Designing an antibody Fv against a Xanthocytophaga periplasmic protein

The binder covers a helical, highly charged surface in the C-terminal part of its target, a Xanthocytophaga protein annotated as a P pilus assembly/Cpx signaling pathway periplasmic inhibitor/zinc-resistance associated protein. Aspartates, glutamates and lysines mingle here with nonpolar side chains. All structures and binding effects come from computer modelling, not from experiment.

Target sequence: MKKVILNILMGLMVIGVSMAQQRMPRTPEQRAEMQTKRLTKEITLTADQQTQVKNILLSRAIKVDSLRADQTMDKSQRMQQLKAIKDEGDVSIQKVLSPEQYKKYLDLQEEQMDKVQQRRQSRQ

Starting Fv: VH: QVQLQQSGTELKKPGASVKISCKATGYSFTRQFFEWIKQRPGHGLEWIGEILPLTGSTNYNENFKGKATFTANTSSNTVYMQLSSLTSEDSAVYYCARLNLLKGMYYWGQGTLVTVSA VL: DIVMTQSQKFMSTSVGDRVSVTCKASQNIDNYLAWYQEKPGQSPKTLIYSATNRYSGVPDRFTGSASGTDFTLTITNVQSEDLAEYFCQQLYSAPYTFGGGTKLEIK

Predicted complex (target, then binder):
Amino acid sequence: MKKVILNILMGLMVIGVSMAQQRMPRTPEQRAEMQTKRLTKEITLTADQQTQVKNILLSRAIKVDSLRADQTMDKSQRMQQLKAIKDEGDVSIQKVLSPEQYKKYLDLQEEQMDKVQQRRQSRQ
Amino acid sequence: QVQLQQSGTELKKPGASVKISCKATGYSFTRQFFEWIKQRPGHGLEWIGEILPLTGSTNYNENFKGKATFTANTSSNTVYMQLSSLTSEDSAVYYCARLNLLKGMYYWGQGTLVTVSA
Amino acid sequence: DIVMTQSQKFMSTSVGDRVSVTCKASQNIDNYLAWYQEKPGQSPKTLIYSATNRYSGVPDRFTGSASGTDFTLTITNVQSEDLAEYFCQQLYSAPYTFGGGTKLEIK
């Protein structure tokens, strides 16, 4: 954490370069939009499907952020609730997609999990 | 690295029912579509249908509605197909498979032989 | 339902030969076509997915191609272990129908 902010006139000075401000977590809206754009490319969403999928992903992102802010849960409770939020969102998305689009949607998620595991196993 | 292990050979009489199991190993069992396929000598391969364990959602080939019923048990990572009112036409090898539609392929189980005879 | 037709039920060939197994779809299925190999006493094994992509571990002497609704599995330098039944499946739309199969015999 640190970002050097130089105030040329009479401003503030922040010592050092901070990547945290440049890497601040995206908003729920930004995350939902990014995910919707990716799905549109990968499984060819119609305009109506894009709107509905974005709304579902936004609702899920808000629930995830609220869960992460809740410090009263232990790790097991948090994982269980994250799974429930994900499952609920996936069920809602199924109602919007064609059967073949939905199968590809789920396969994309599995592909992403495989890539994460491969990077962890291939430390270089 | 999904592996599918099916239950063993079944010998049944006409009119009975049979339930074939297909146990999956690997990650994300509930978010995978499991397919069922019939292979009878001289009749090739027939798609029976599919189940998604996450929702219990099923889709049956019209030719197998009323004949086949799919269920899933998420605590044991196992899907099932029940065949009712067995006749000699139901004698076949039955496969389960995991679908990856993004790639357009199956990961096949080893098959279960069902023989229906008086 | 989409009908998948393999017009040759049996084919005979010799080690070292080139053989082509054909499959025709009754409508456009884009590239959603898989080829399987089933050896006696074994479950089906994926050879080709998405019409032209070899599955991991499949020798490069197996090649898939497509022209419209006509799909071809070509085996070059045929080996004795290629004795099997070969069948296609469309994965474009459920029900995910299969071709009737082609049994390859090695002389």

Binder residues are marked HC (heavy chain) or LC (light chain) and numbered sequentially along each chain; unmarked residues are the target's. Each variant is compared with the parent sequence, the best design up to that point.

We begin with HC R31P, F33L and N100P. In CDR-H1, HC Arg31 forms salt bridges with Asp87 and Asp90 and lies against Lys86 and Leu106, while HC Phe33 rests on Tyr102 and Lys103. HC Asn100, in CDR-H3, meets Asp107. The variant is a far poorer predicted binder, with no reliable placement on the target. Lost charge pairing, a lost ring and prolines that constrain the loops could all contribute.

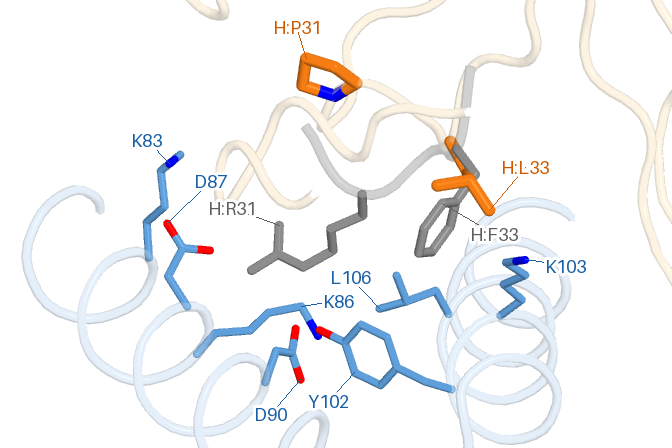
HC R31P and F33L overlaid on the parent's pose near Asp87, Asp90, Tyr102 and Lys103, with old side chains gray, new ones orange and target residues blue. Here and below, any dashes link polar atoms that lie close in one sampled model; the discussion ignores those that don't recur across predictions.

The next variant combines HC L52N, HC N100R and LC Y32E. HC Leu52, in CDR-H2, touches Tyr102 and Leu106, HC Asn100 touches Asp107, and LC Tyr32, in CDR-L1, hydrogen bonds to Lys104. It is predicted to bind more weakly. HC Arg100 pairs with Asp107 and Glu111, and LC Glu32 with Lys104, but HC Asn52 only grazes Leu106. Exposed salt bridges may not repay the lost nonpolar contact.

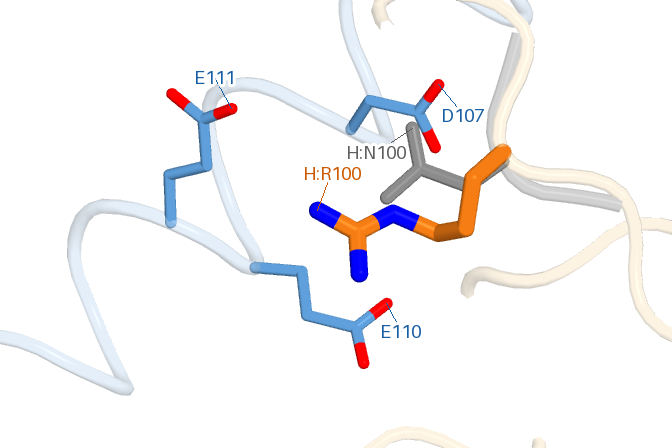
HC N100R beside Asp107, Glu110 and Glu111.

Now take HC F33Y, N100R and L102R. HC Phe33 contacts Tyr102 and Lys103, HC Asn100 contacts Asp107, and HC Leu102 lies against Asp107 and Leu108, with a backbone hydrogen bond to the former. Predicted binding is about the same, and the parent sequence stays. HC Tyr33 keeps the Lys103 contact, HC Arg100 bridges to Asp107 and Asp114, and HC Arg102 adds a bridge to Glu111. The cost of stripping water from charged groups may offset these gains.

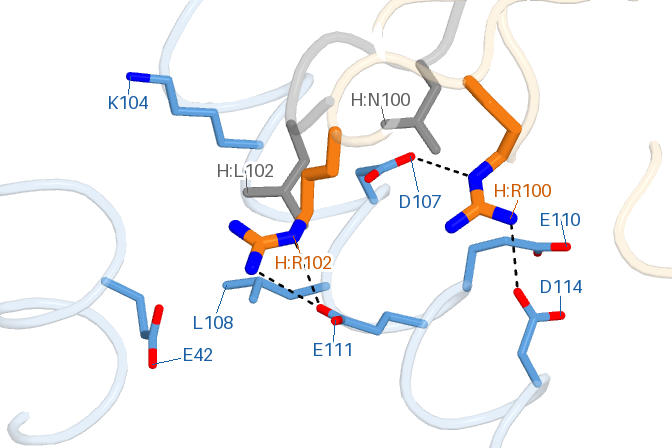
HC L102R and N100R near Asp107, Leu108, Glu111 and Asp114.

Consider HC L54K, HC N100L and LC Y92L. HC Leu54, in CDR-H2, skims Asp87, Asp90, Val91 and Tyr102; HC Asn100 meets Asp107; and LC Tyr92, in CDR-L3, brushes Glu100. These changes are expected to hurt badly, and the model cannot settle on a complex. The old contacts, mostly light, do not explain so large a drop.

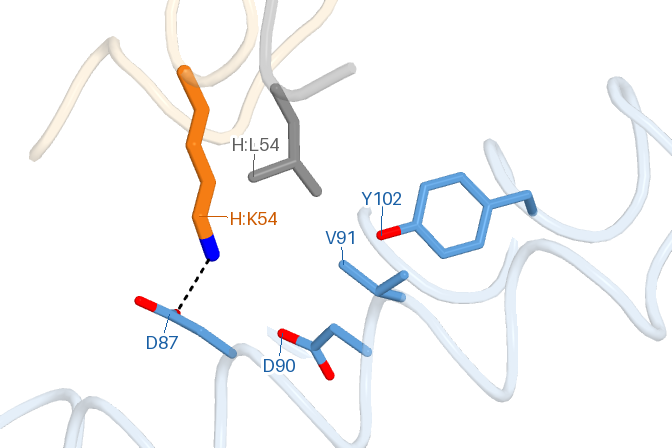
HC L54K with Asp87, Asp90, Val91 and Tyr102.

Another variant carries HC E50Q, HC S57N and LC Y92A. In CDR-H2, HC Glu50 forms a salt bridge with Lys103 and HC Ser57 just reaches Gln94, while LC Tyr92 grazes Glu100. By the model, it is much less likely to bind, and its position is uncertain. Neutralizing the partner of Lys103 is a plausible cause, although both variants that replace LC Tyr92 fare badly.

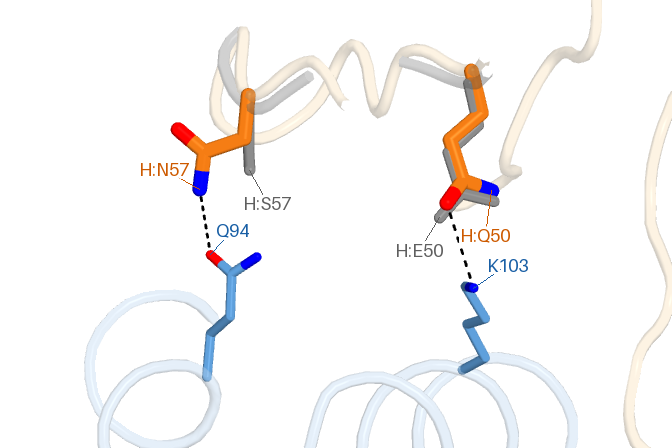
HC E50Q and S57N with Lys103 and Gln94.

HC Q32R, L99E and L102N come next. HC Gln32 hydrogen bonds to Glu110, HC Leu99 rests against Lys103, and HC Leu102 contacts Asp107 and Leu108. The set is predicted to diminish binding sharply, leaving no trustworthy pose. Making both CDR-H3 leucines polar may weaken the loop's fit or disturb its shape.

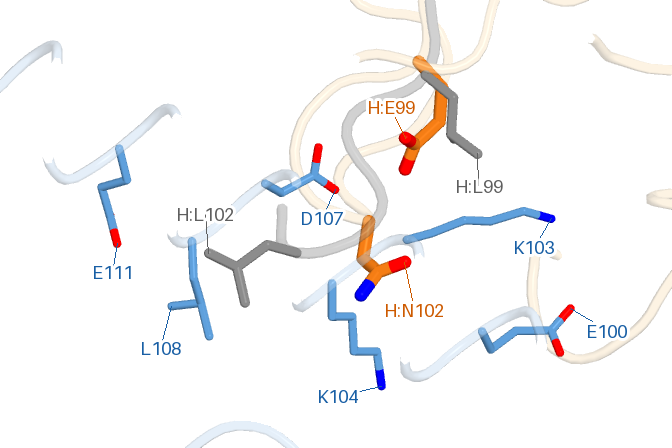
HC L102N and L99E overlaid on the parent's pose near Lys103, Asp107 and Leu108.

We turn to HC R31Q, HC F33L and LC Y96N. HC Arg31 pairs with Asp87 and Asp90, HC Phe33 covers Tyr102 and Lys103, and LC Tyr96, in CDR-L3, hydrogen bonds to Glu100 and Lys103. The variant is predicted to bind far more weakly, and its docking is unresolved. Glutamine has no charge to offer the aspartates, and the shorter replacements for the rings probably leave Lys103 less enclosed.

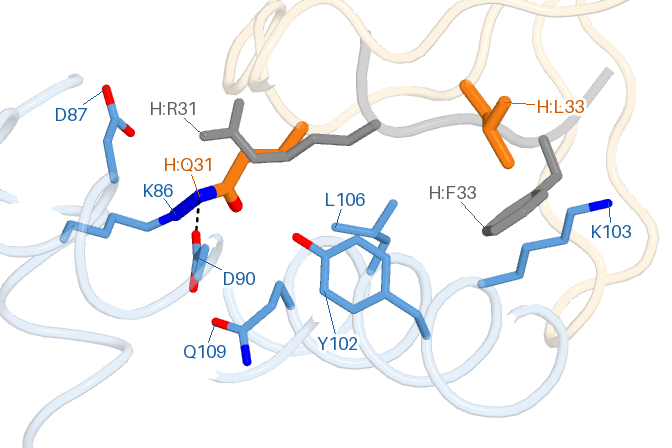
HC R31Q and F33L near Asp87, Asp90, Tyr102 and Lys103.

HC Q32R is then paired with HC N100F, replacing the glutamine bonded to Glu110 and the asparagine beside Asp107. Predicted binding is essentially unchanged, so neither change is kept. HC Arg32 touches Glu110 without the hydrogen bond, and HC Phe100 lies along Asp107 and Glu111. A loss and a gain may cancel. Since Q32R is tolerated here, the leucine changes become likelier causes of the earlier drop.

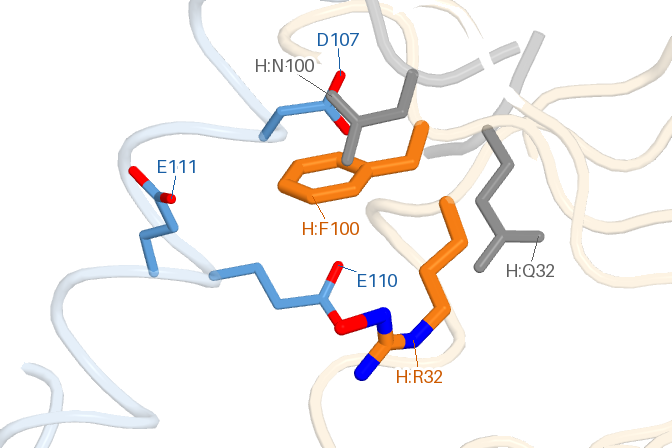
HC Q32R and N100F beside Asp107, Glu110 and Glu111.

The following variant has HC L52F, L54I and L99G. HC Leu52 sits against Tyr102 and Leu106, HC Leu54 lightly touches the patch around Val91, and HC Leu99 contacts Lys103. It is a much poorer predicted binder, with no dependable structure for the complex. Phenylalanine may crowd its site, isoleucine branches closer to the backbone, and glycine removes a side chain while loosening the loop.

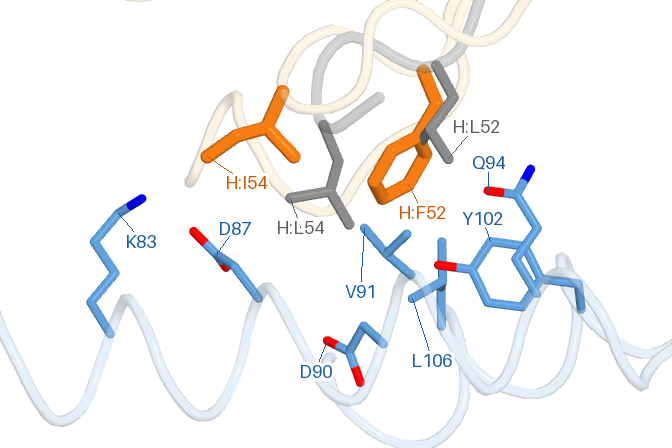
HC L52F and L54I overlaid on the parent's pose near Asp90, Val91, Tyr102 and Leu106.

Next are HC R31A, Q32M and R98Y. HC Arg31 bridges to Asp87 and Asp90, while Glu110 takes a hydrogen bond from HC Gln32 and a salt bridge from HC Arg98 in CDR-H3. The model finds this variant far less likely to bind and cannot place it with confidence. The likely reason is that these acidic residues lose their polar partners together.

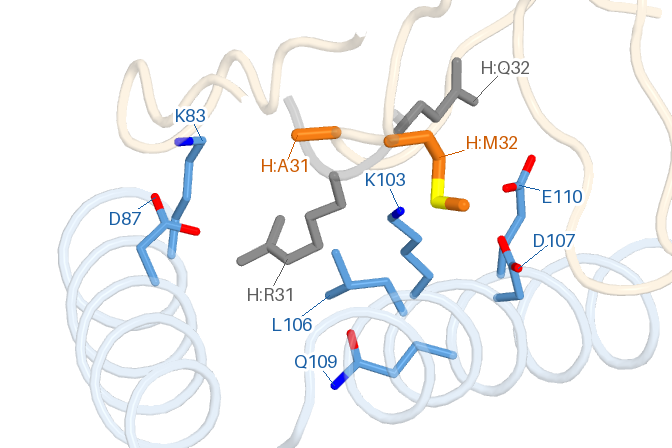
HC R31A and Q32M overlaid on the parent's pose near Asp87, Leu106 and Glu110.

Now consider HC S28T, L54F and M105F. HC Ser28 in CDR-H1 and HC Met105 in CDR-H3 have no consistent target contact, and HC Leu54 skims Asp87, Asp90, Val91 and Tyr102. The changes are expected to help, and this variant becomes the parent sequence. HC Phe54 settles against Asp87, Asp90 and Val91, HC Thr28 brushes Glu110, and HC Phe105 makes no steady contact. A broad ring may fill the space at HC 54 better than leucine, lysine or isoleucine, though its effect is not isolated.

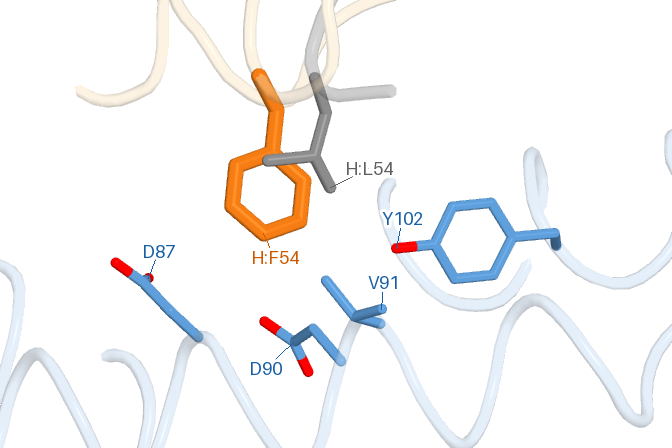
HC L54F with Asp87, Asp90, Val91 and Tyr102.

On this background come HC Y27K and N100F. HC Tyr27, in CDR-H1, now only grazes Asn7, Met113, Asp114 and Gln117, and HC Asn100 touches Asp107 lightly. The variant is predicted to bind more tightly and becomes the parent sequence. HC Lys27 forms a salt bridge with Asp114, and HC Phe100 makes fuller contact with Asp107. Both seem to firm up loose contacts, but N100F earlier belonged to a neutral pair, so its share is unclear.

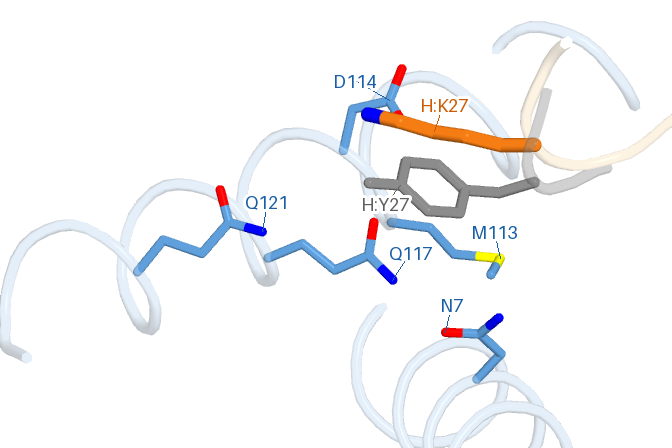
HC Y27K near Met113, Asp114 and Gln117.

HC F33Q and LC Y96L follow. HC Phe33 rests on Tyr102 and Lys103, and LC Tyr96 hydrogen bonds to Glu100 and Lys103. The pair is predicted to diminish binding greatly, and no clear binding mode emerges. Both rings beside Lys103 are again gone, and leucine cannot supply the tyrosine's hydrogen bonds, which probably undermines this site.

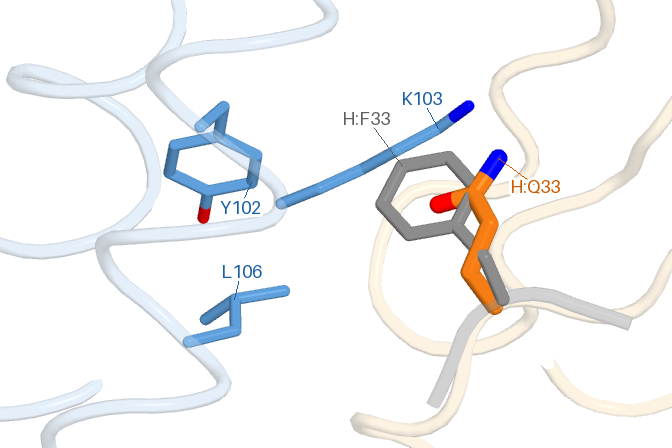
HC F33Q with Tyr102, Lys103 and Leu106.

Take HC T28S, R31K and F33Y. HC Thr28 brushes Glu110 and Met113, HC Arg31 pairs with Asp87 and Asp90, and HC Phe33 contacts Tyr102 and Lys103. The variant is a better predicted binder and becomes the parent sequence. The restored HC Ser28 lies against Glu110, HC Lys31 preserves the salt bridges, and HC Tyr33 stays on Lys103 but leaves Tyr102. Keeping the charge and the ring may explain why these changes are tolerated, but the contacts do not clearly explain the gain.

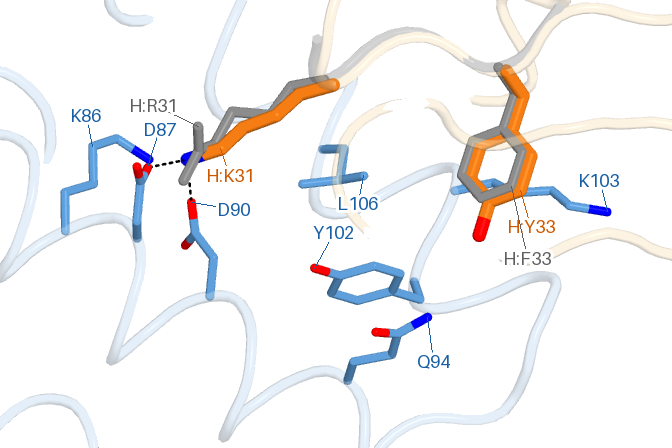
HC R31K and F33Y near Asp87, Asp90, Lys103 and Leu106.

This last variant is the best overall, a far better predicted binder than the start, with a confidently modelled interface. It carries HC Y27K, R31K, F33Y, L54F, N100F and M105F. In its model, HC Lys27 hydrogen bonds to Gln117 instead of pairing with Asp114.

Final Fv: VH: QVQLQQSGTELKKPGASVKISCKATGKSFTKQYFEWIKQRPGHGLEWIGEILPFTGSTNYNENFKGKATFTANTSSNTVYMQLSSLTSEDSAVYYCARLFLLKGFYYWGQGTLVTVSA VL: DIVMTQSQKFMSTSVGDRVSVTCKASQNIDNYLAWYQEKPGQSPKTLIYSATNRYSGVPDRFTGSASGTDFTLTITNVQSEDLAEYFCQQLYSAPYTFGGGTKLEIK

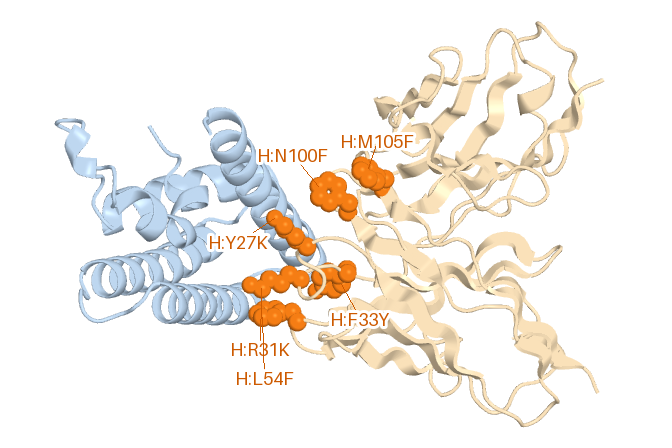
The whole final complex, with the target pale blue, the binder pale orange and side chains that differ from the start as orange spheres.

What does this target want? Because the changes come in groups, the lessons are inferences. The predictions favor surrounding Lys103 with an acid at HC 50, an aromatic ring at HC 33 and a tyrosine at LC 96 that also bonds to Glu100. They favor positive charge at HC 31 for Asp87 and Asp90, and at HC 98 for Asp107 and Glu110, with lysine at HC 27 near Asp114 and Gln117. Leucines at HC 52, 101 and 102 and phenylalanines at HC 54 and 100 supply close contact, while the CDR-H3 backbone bonds to Asp107 and LC Tyr32 to Lys104. They disfavor sets of changes that remove established charge pairs, strip the rings around Lys103, or put proline or glycine at these loop contacts. Extra salt bridges are no guarantee of better predicted binding, especially where they come with the loss of a well-seated nonpolar side chain.